# Reading a Nanobody Interface on a Bacterial Peptidase M23 Domain-Containing Protein

Target, Peptidase M23 domain-containing protein: MTQPARGKLVQRFGQDTKTGSSAKGATFETRLRAQVVAPFDGKVVFAGPFKGYGQILIIQHGDAYHTLLAGIARVDATLGQLLLAGEPVGVMGSQEAGTRLYVEVRRKGQPVNPLPWFTAARDKVRG

Starting nanobody, the first reference, numbered sequentially from its first residue: QVQLQESGGGLVQAGGSLRLSCAASGNISSTDFMGWYRQAPGKEREFVAAILGTDFTLYADSVKGRFTISRDNAKNTVYLQMNSLKPEDTAVYYCASLSSGYWGQGTQVTVSS

Backbone model:
Amino acid sequence: MTQPARGKLVQRFGQDTKTGSSAKGATFETRLRAQVVAPFDGKVVFAGPFKGYGQILIIQHGDAYHTLLAGIARVDATLGQLLLAGEPVGVMGSQEAGTRLYVEVRRKGQPVNPLPWFTAARDKVRG
Amino acid sequence: QVQLQESGGGLVQAGGSLRLSCAASGNISSTDFMGWYRQAPGKEREFVAAILGTDFTLYADSVKGRFTISRDNAKNTVYLQMNSLKPEDTAVYYCASLSSGYWGQGTQVTVSS
């Protein structure tokens, strides 16, 4: 699994949010105009603008997993597109307000901590 | 084979409510990314709402605050609760598995003034 964009973790899965709920994903602070990539092979099952989320991209990985990416400035992937891990799918914003990428991973519809998917890849050249 | 069966459509006065149901059978998992679309005469089919798991929901701006998508995994059924209905909501409503690309045959909703 590949982290969808390089960046500093600024919100962890399960961390309390300002609205009083626990985070169902992780948020990364990226560089301006950072490239966003597919974290794993999959198919785009939703892509588009959505009020309150910026651009949203949802990727299905096999039968059991989905990745939800939100806060993207421009999504280049389209509905139904087949993706390879590491394939570019969009770009983060050119201003500080557009550099927060929200990542949620769901297994059989239930949110799971996305960081174990990325830590192995981050620590080794093979990932 | 995989089947999606919509029910709950009908005629209702403006301001009223209806609940649509979509029963899934076959190979569709109750955890699939499921959604509702609608098509009014002479218009393209448009997105209404979608649900992943039991708690991730998306809504079109035109229905946000009035419609609620939900699911009952034990019954393998997805619901669309439609409140404060307007004549503009008149359409054939289709259930879909966004993960698998399967569609139901649709159920008519007619909102009279």

Structures and binding effects alike are computed by a model; nothing here has been tested in an assay.

## Trial 1

Leu58, in the binder's CDR2, rests against the target's Phe46 and Phe50. Is Leu58→Lys tolerated without loss of affinity?

Result: No, a large loss of affinity is predicted, so the reference is unchanged. The model does not settle on a placement for the candidate, and its new contacts cannot be read. A likely reason is that lysine brings a positive charge to a spot where leucine met two greasy aromatic rings.

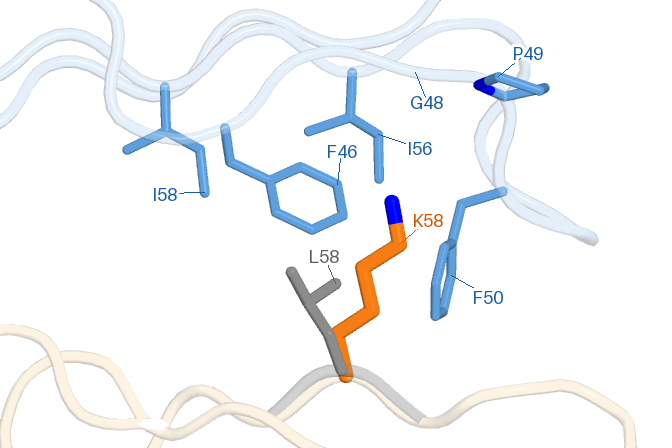
Close-up of Leu58→Lys laid onto the earlier design's pose, with the old side chain gray, the new one orange and the target's residues, including Phe46 and Phe50, blue. Dashes in these pictures mark polar contacts in a single prediction; the description keeps to bonds found in a majority of the models.

## Trial 2

Ser99, in the binder's CDR3, makes a hydrogen bond to the target's Gln60. What happens to binding of the target when the binder carries Ser99→Tyr?

Result: Binding probably improves, by a plain margin, and this candidate becomes the reference. Tyr99 touches the target's Lys43, Val45, Gln60 and Gly62, and its backbone hydrogen-bonds to Lys43. Elsewhere, binder Phe33 gains His66 and Phe56 gains Ile56, while Phe47 loses Phe50. The larger aromatic side chain probably helps by covering more of the target than serine could.

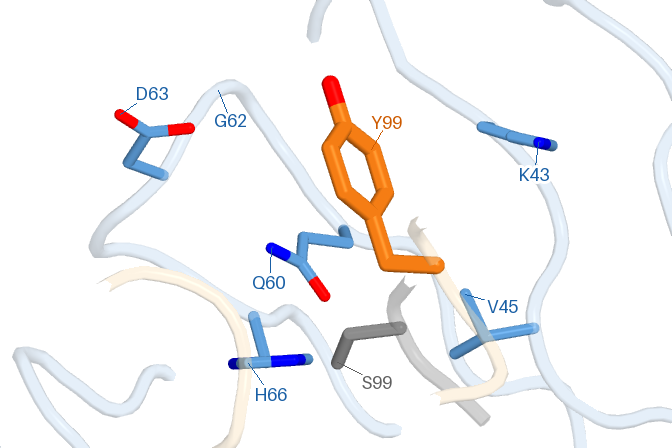
Close-up of Ser99→Tyr with target residues Lys43, Val45, Gln60, Gly62, Asp63 and His66.

## Trial 3

Leu98, next to Tyr99 in CDR3, makes only slight contact with the target's Val45. Claim: the Leu98→Thr variant and the reference bind the target about equally. True or false?

Result: False; the variant is predicted to bind better, again by a plain margin, and it becomes the reference. Thr98's side chain hydrogen-bonds to the backbone of the target's Val45, and the residue also touches Val45 and Leu79. Two contacts disappear elsewhere: binder Asp32 with Lys108, and Phe33 with His66. The gain plausibly comes from threonine's polar group, which leucine lacks.

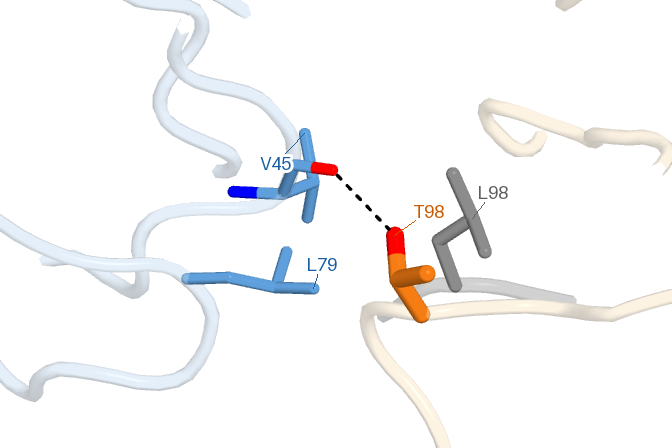
Close-up of Leu98→Thr with target residues Val45 and Leu79.

## Trial 4

Phe33, in the binder's CDR1, lies against the target's Val45, Phe46 and Ile58. Suppose Phe33→Gly were introduced into the binder. What would happen to its binding?

Result: It would probably weaken, and by a lot; the reference stays. The candidate has no dependable predicted placement. Glycine has no side chain, so the swap presumably gives up the hydrophobic contact that phenylalanine made with all three target residues.

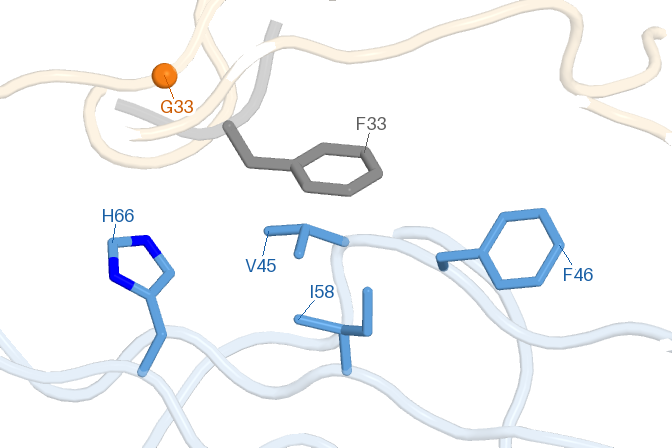
Close-up of Phe33→Gly with target residues Val45, Phe46, Ile58 and His66.

## Trial 5

Gly53, in the binder's CDR2, just grazes the target's Gly109. Is Gly53→Ser tolerated without loss of affinity?

Result: No, affinity is predicted to drop heavily, and the reference is kept. The model offers no trustworthy position for Ser53. Serine is small, so one possibility is that there is little room here for any side chain, though the contacts alone cannot confirm it.

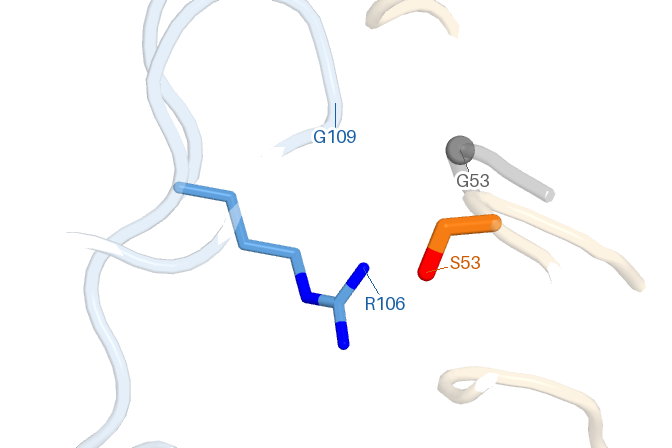
Close-up of Gly53→Ser laid onto the earlier design's pose, with target residues Arg106 and Gly109.

## Trial 6

Asp32, in CDR1, has only marginal contact with the target's Gln60 and Asp63. What happens to binding of the target when the binder carries Asp32→Gln?

Result: Binding probably stays level, and the reference is not replaced. Gln32 makes no lasting contact with the target. Since aspartate was doing little there, removing its negative charge seems to cost little.

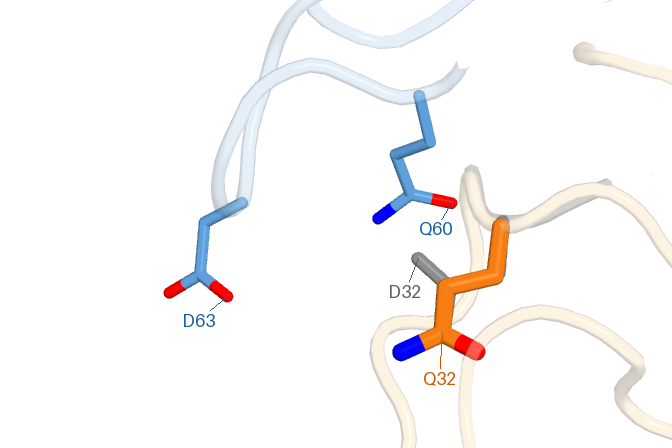
Close-up of Asp32→Gln with target residues Gln60 and Asp63.

## Trial 7

The reference still has Gly53, close to the target's Gly109. Claim: the Gly53→Leu variant and the reference bind the target about equally. True or false?

Result: False; the variant is predicted to bind much worse, and the reference holds. Leu53 has no placement the model can support. Leucine is far bulkier than glycine, so crowding is a reasonable suspicion.

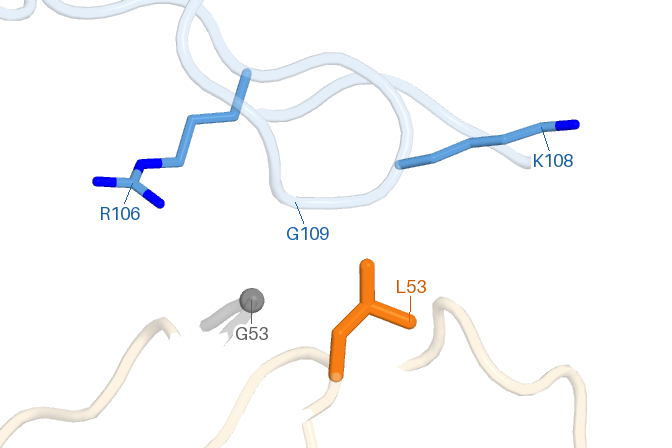
Close-up of Gly53→Leu with target residues Arg106, Lys108 and Gly109.

## Trial 8

Three binder residues change together. Phe33 touches the target's Val45, Phe46 and Ile58; Phe56, in CDR2, touches Phe50, Ile58 and Leu68; Thr98 touches Val45 and Leu79 and hydrogen-bonds through its side chain to Val45's backbone. Suppose Phe33→Leu/Phe56→Tyr/Thr98→Ser were introduced into the binder. What would happen to its binding?

Result: It would probably weaken greatly, so the reference is retained. None of the three new residues has a reliable modelled position. The swaps were made together, so the loss cannot be assigned to any one of them.

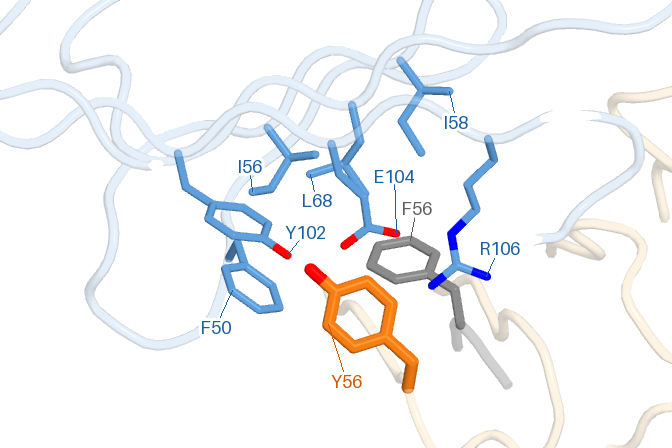
Close-up of Phe56→Tyr, one of the three swaps, with target residues including Phe50, Ile58, Leu68 and Arg106.

## Trial 9

Gly53 again, with its light touch on the target's Gly109. Is Gly53→Lys tolerated without loss of affinity?

Result: No, a severe loss of affinity is predicted, and the reference remains. Where Lys53 would sit is unclear. Besides its length, lysine carries a positive charge, and the target has Arg106 and Lys108 nearby, so repulsion may add to any crowding.

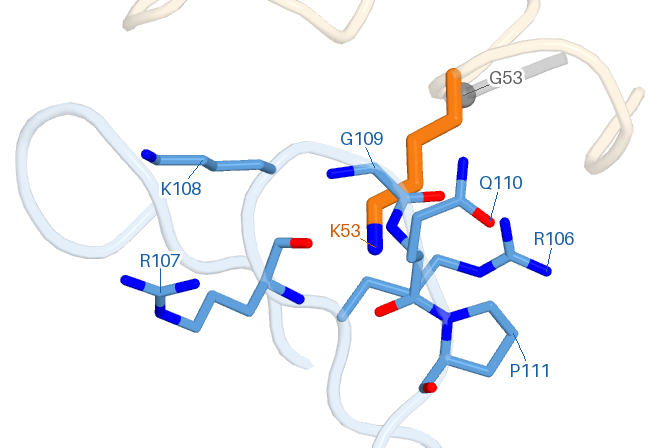
Close-up of Gly53→Lys laid onto the earlier design's pose, with target residues including Arg106, Lys108 and Gly109.

## Trial 10

Leu52, in the binder's CDR2, contacts the target's His66 and Arg106. What happens to binding of the target when the binder carries Leu52→Phe?

Result: Binding probably deteriorates sharply, and the reference stands. Yet Phe52 keeps both His66 and Arg106 and adds Ile58, while binder Phe56 gives up its own contact with Ile58. These contacts do not explain so large a predicted loss.

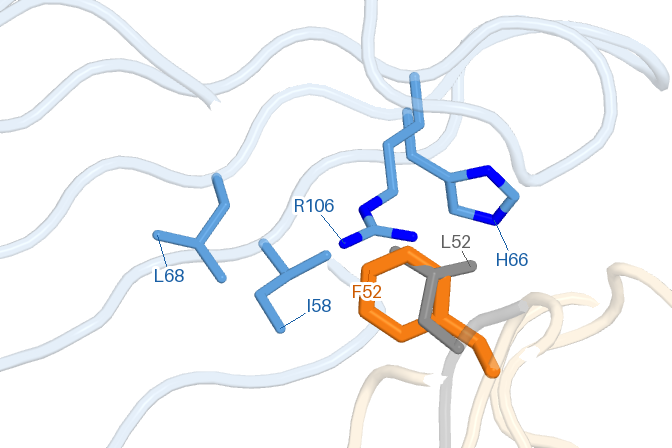
Close-up of Leu52→Phe with target residues Ile58, His66, Leu68 and Arg106.

## Trial 11

Gly53 faces the target's Gly109 with hardly any contact. Claim: the Gly53→Asn variant and the reference bind the target about equally. True or false?

Result: False; the variant is predicted to bind far worse, leaving the reference in place. Asn53 cannot be placed with confidence. Asparagine is polar and uncharged, so charge is not needed to explain the loss; the added side chain itself is the simpler suspect.

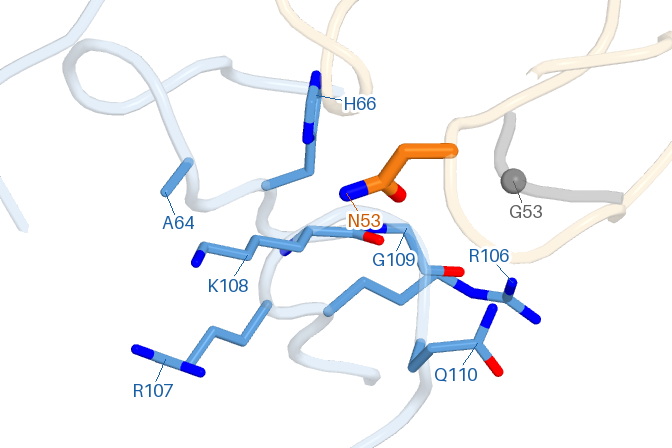
Close-up of Gly53→Asn laid onto the earlier design's pose, with target residues including Arg106, Lys108 and Gly109.

## Trial 12

Phe33 in the reference meets the target's Val45, Phe46 and Ile58. Suppose Phe33→Tyr were introduced into the binder. What would happen to its binding?

Result: It would probably weaken substantially; the reference does not change. Tyr33 keeps all three contacts. Elsewhere, the backbone of binder Thr31 gains a hydrogen bond to His66, and Phe56 gains contact with Arg106. The contact list therefore shows no loss, but tyrosine's added polar hydroxyl may be unwelcome beside such hydrophobic neighbours.

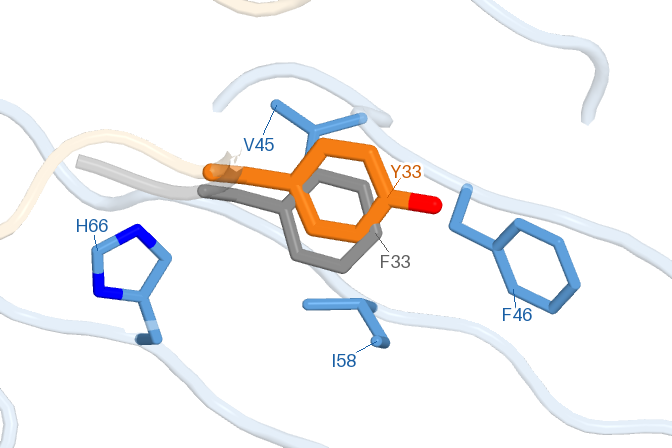
Close-up of Phe33→Tyr with target residues Val45, Phe46, Ile58 and His66.

## Trial 13

Tyr99, in CDR3, touches the target's Lys43, Val45, Gln60 and Gly62, with a backbone hydrogen bond to Lys43. Is Tyr99→Trp tolerated without loss of affinity?

Result: No, affinity is predicted to fall steeply, and the reference is kept. Trp99 has no well-defined predicted position. Tryptophan is also aromatic but larger, so the site may accept tyrosine's size and not a bulkier ring system.

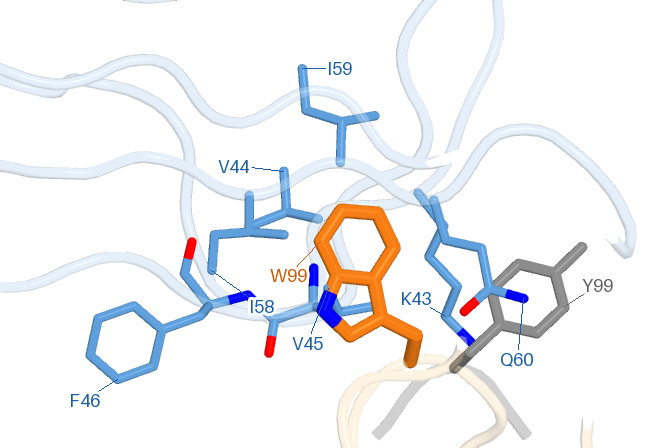
Close-up of Tyr99→Trp laid onto the earlier design's pose, with target residues including Lys43, Val45 and Gln60.

## Trial 14

Thr31, in CDR1, sits against the target's Lys108. What happens to binding of the target when the binder carries Thr31→Glu?

Result: Binding probably deteriorates badly, and the reference stays. Glu31 has no firm modelled placement. A negative charge near a lysine might be expected to help, so simple charge pairing does not account for this result, and the contacts offer no other explanation.

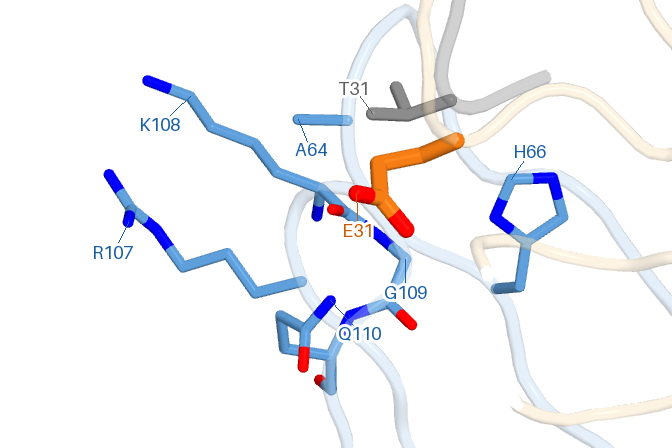
Close-up of Thr31→Glu laid onto the earlier design's pose, with target residues including His66, Lys108 and Gly109.

## Trial 15

The same Thr31, resting on the target's Lys108, is now shortened. Claim: the Thr31→Gly variant and the reference bind the target about equally. True or false?

Result: True, about equally, according to the model, and the reference is not replaced. Gly31 has just a faint contact with the target's Gly109, and binder Phe56 loses Ile58. Threonine's contact with Lys108 apparently contributes little.

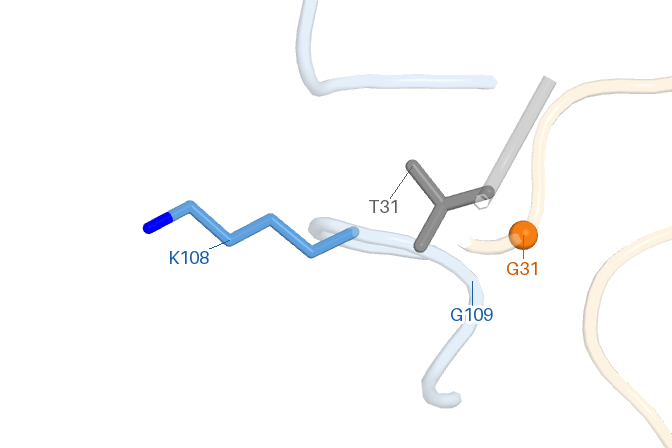
Close-up of Thr31→Gly with target residues Lys108 and Gly109.

## Trial 16

Asp55, in CDR2, forms salt bridges with the target's Lys24 and Arg106. Suppose Asp55→Val were introduced into the binder. What would happen to its binding?

Result: It would probably weaken, with a large loss, so the reference holds. Val55 has no secure predicted placement. Valine is uncharged and cannot form either salt bridge, which is the likely reason.

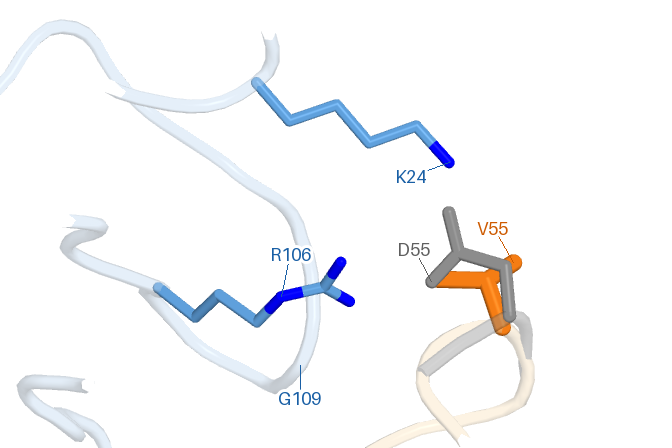
Close-up of Asp55→Val laid onto the earlier design's pose, with target residues Lys24, Arg106 and Gly109.

## Trial 17

Again three binder residues change at once. Thr31 touches the target's Lys108; Asp32 has weak contact with Gln60 and Asp63; Phe56 lies on Phe50, Ile58 and Leu68. Is Thr31→Val/Asp32→Tyr/Phe56→Leu tolerated without loss of affinity?

Result: Yes, and affinity is even predicted to improve, by a plain margin; this candidate becomes the reference. Tyr32 now reaches the target's Ala64, His66 and Lys108. Leu56 touches Leu68 and Arg106, while Val31 has no lasting contact. Binder Ser29 gains a backbone hydrogen bond to Gln60 and contact with Asp63. Tyr32's larger aromatic surface may help, but the three swaps were not separated.

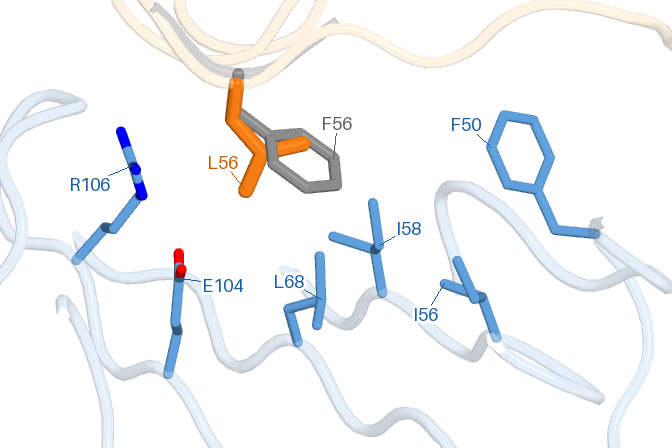
Close-up of Phe56→Leu, one of the three swaps, with target residues including Phe50, Ile58, Leu68 and Arg106.

## The overall best

The candidate from Trial 17 is the overall best, predicted to bind far better than the starting nanobody. It carries Thr31→Val, Asp32→Tyr, Phe56→Leu, Leu98→Thr and Ser99→Tyr.

Final nanobody: QVQLQESGGGLVQAGGSLRLSCAASGNISSVYFMGWYRQAPGKEREFVAAILGTDLTLYADSVKGRFTISRDNAKNTVYLQMNSLKPEDTAVYYCASTYSGYWGQGTQVTVSS

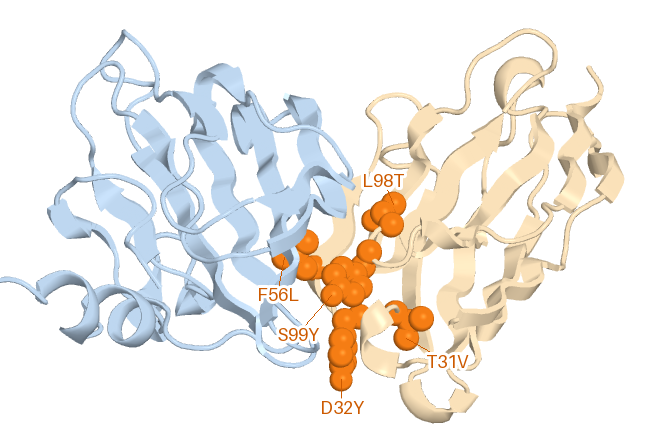
The whole final complex, with the target pale blue, the binder pale orange and the side chains that differ from the start shown as orange spheres.

## What this target wants from a binder

The predictions favor a hydrophobic core with polar contacts around it. At the core, binder Phe33 meets the target's Val45, Phe46 and Ile58, and Leu58 meets Phe46 and Phe50. Keep phenylalanine at 33, where both glycine and tyrosine fare much worse, and avoid lysine at 58. Keep leucine at 52 as well, although the contacts do not show why phenylalanine does so poorly there.

Position 55 favors a negative charge facing the target's Lys24 and Arg106; uncharged valine is predicted to be costly. Position 53 favors glycine: serine, leucine, lysine and asparagine all bring large predicted losses, so avoid any of these side chains there.

In CDR3, position 98 favors threonine, whose side chain can hydrogen-bond to Val45's backbone, over leucine. Position 99 favors tyrosine over both smaller serine and larger tryptophan.

Position 31 is permissive towards glycine but not glutamate. Tyrosine at 32 and leucine at 56 belong to the best design, as does valine at 31, but they arrived together, so their separate value remains open. The same caution applies to the failed trio at 33, 56 and 98: it does not show that tyrosine at 56 or serine at 98 is harmful alone.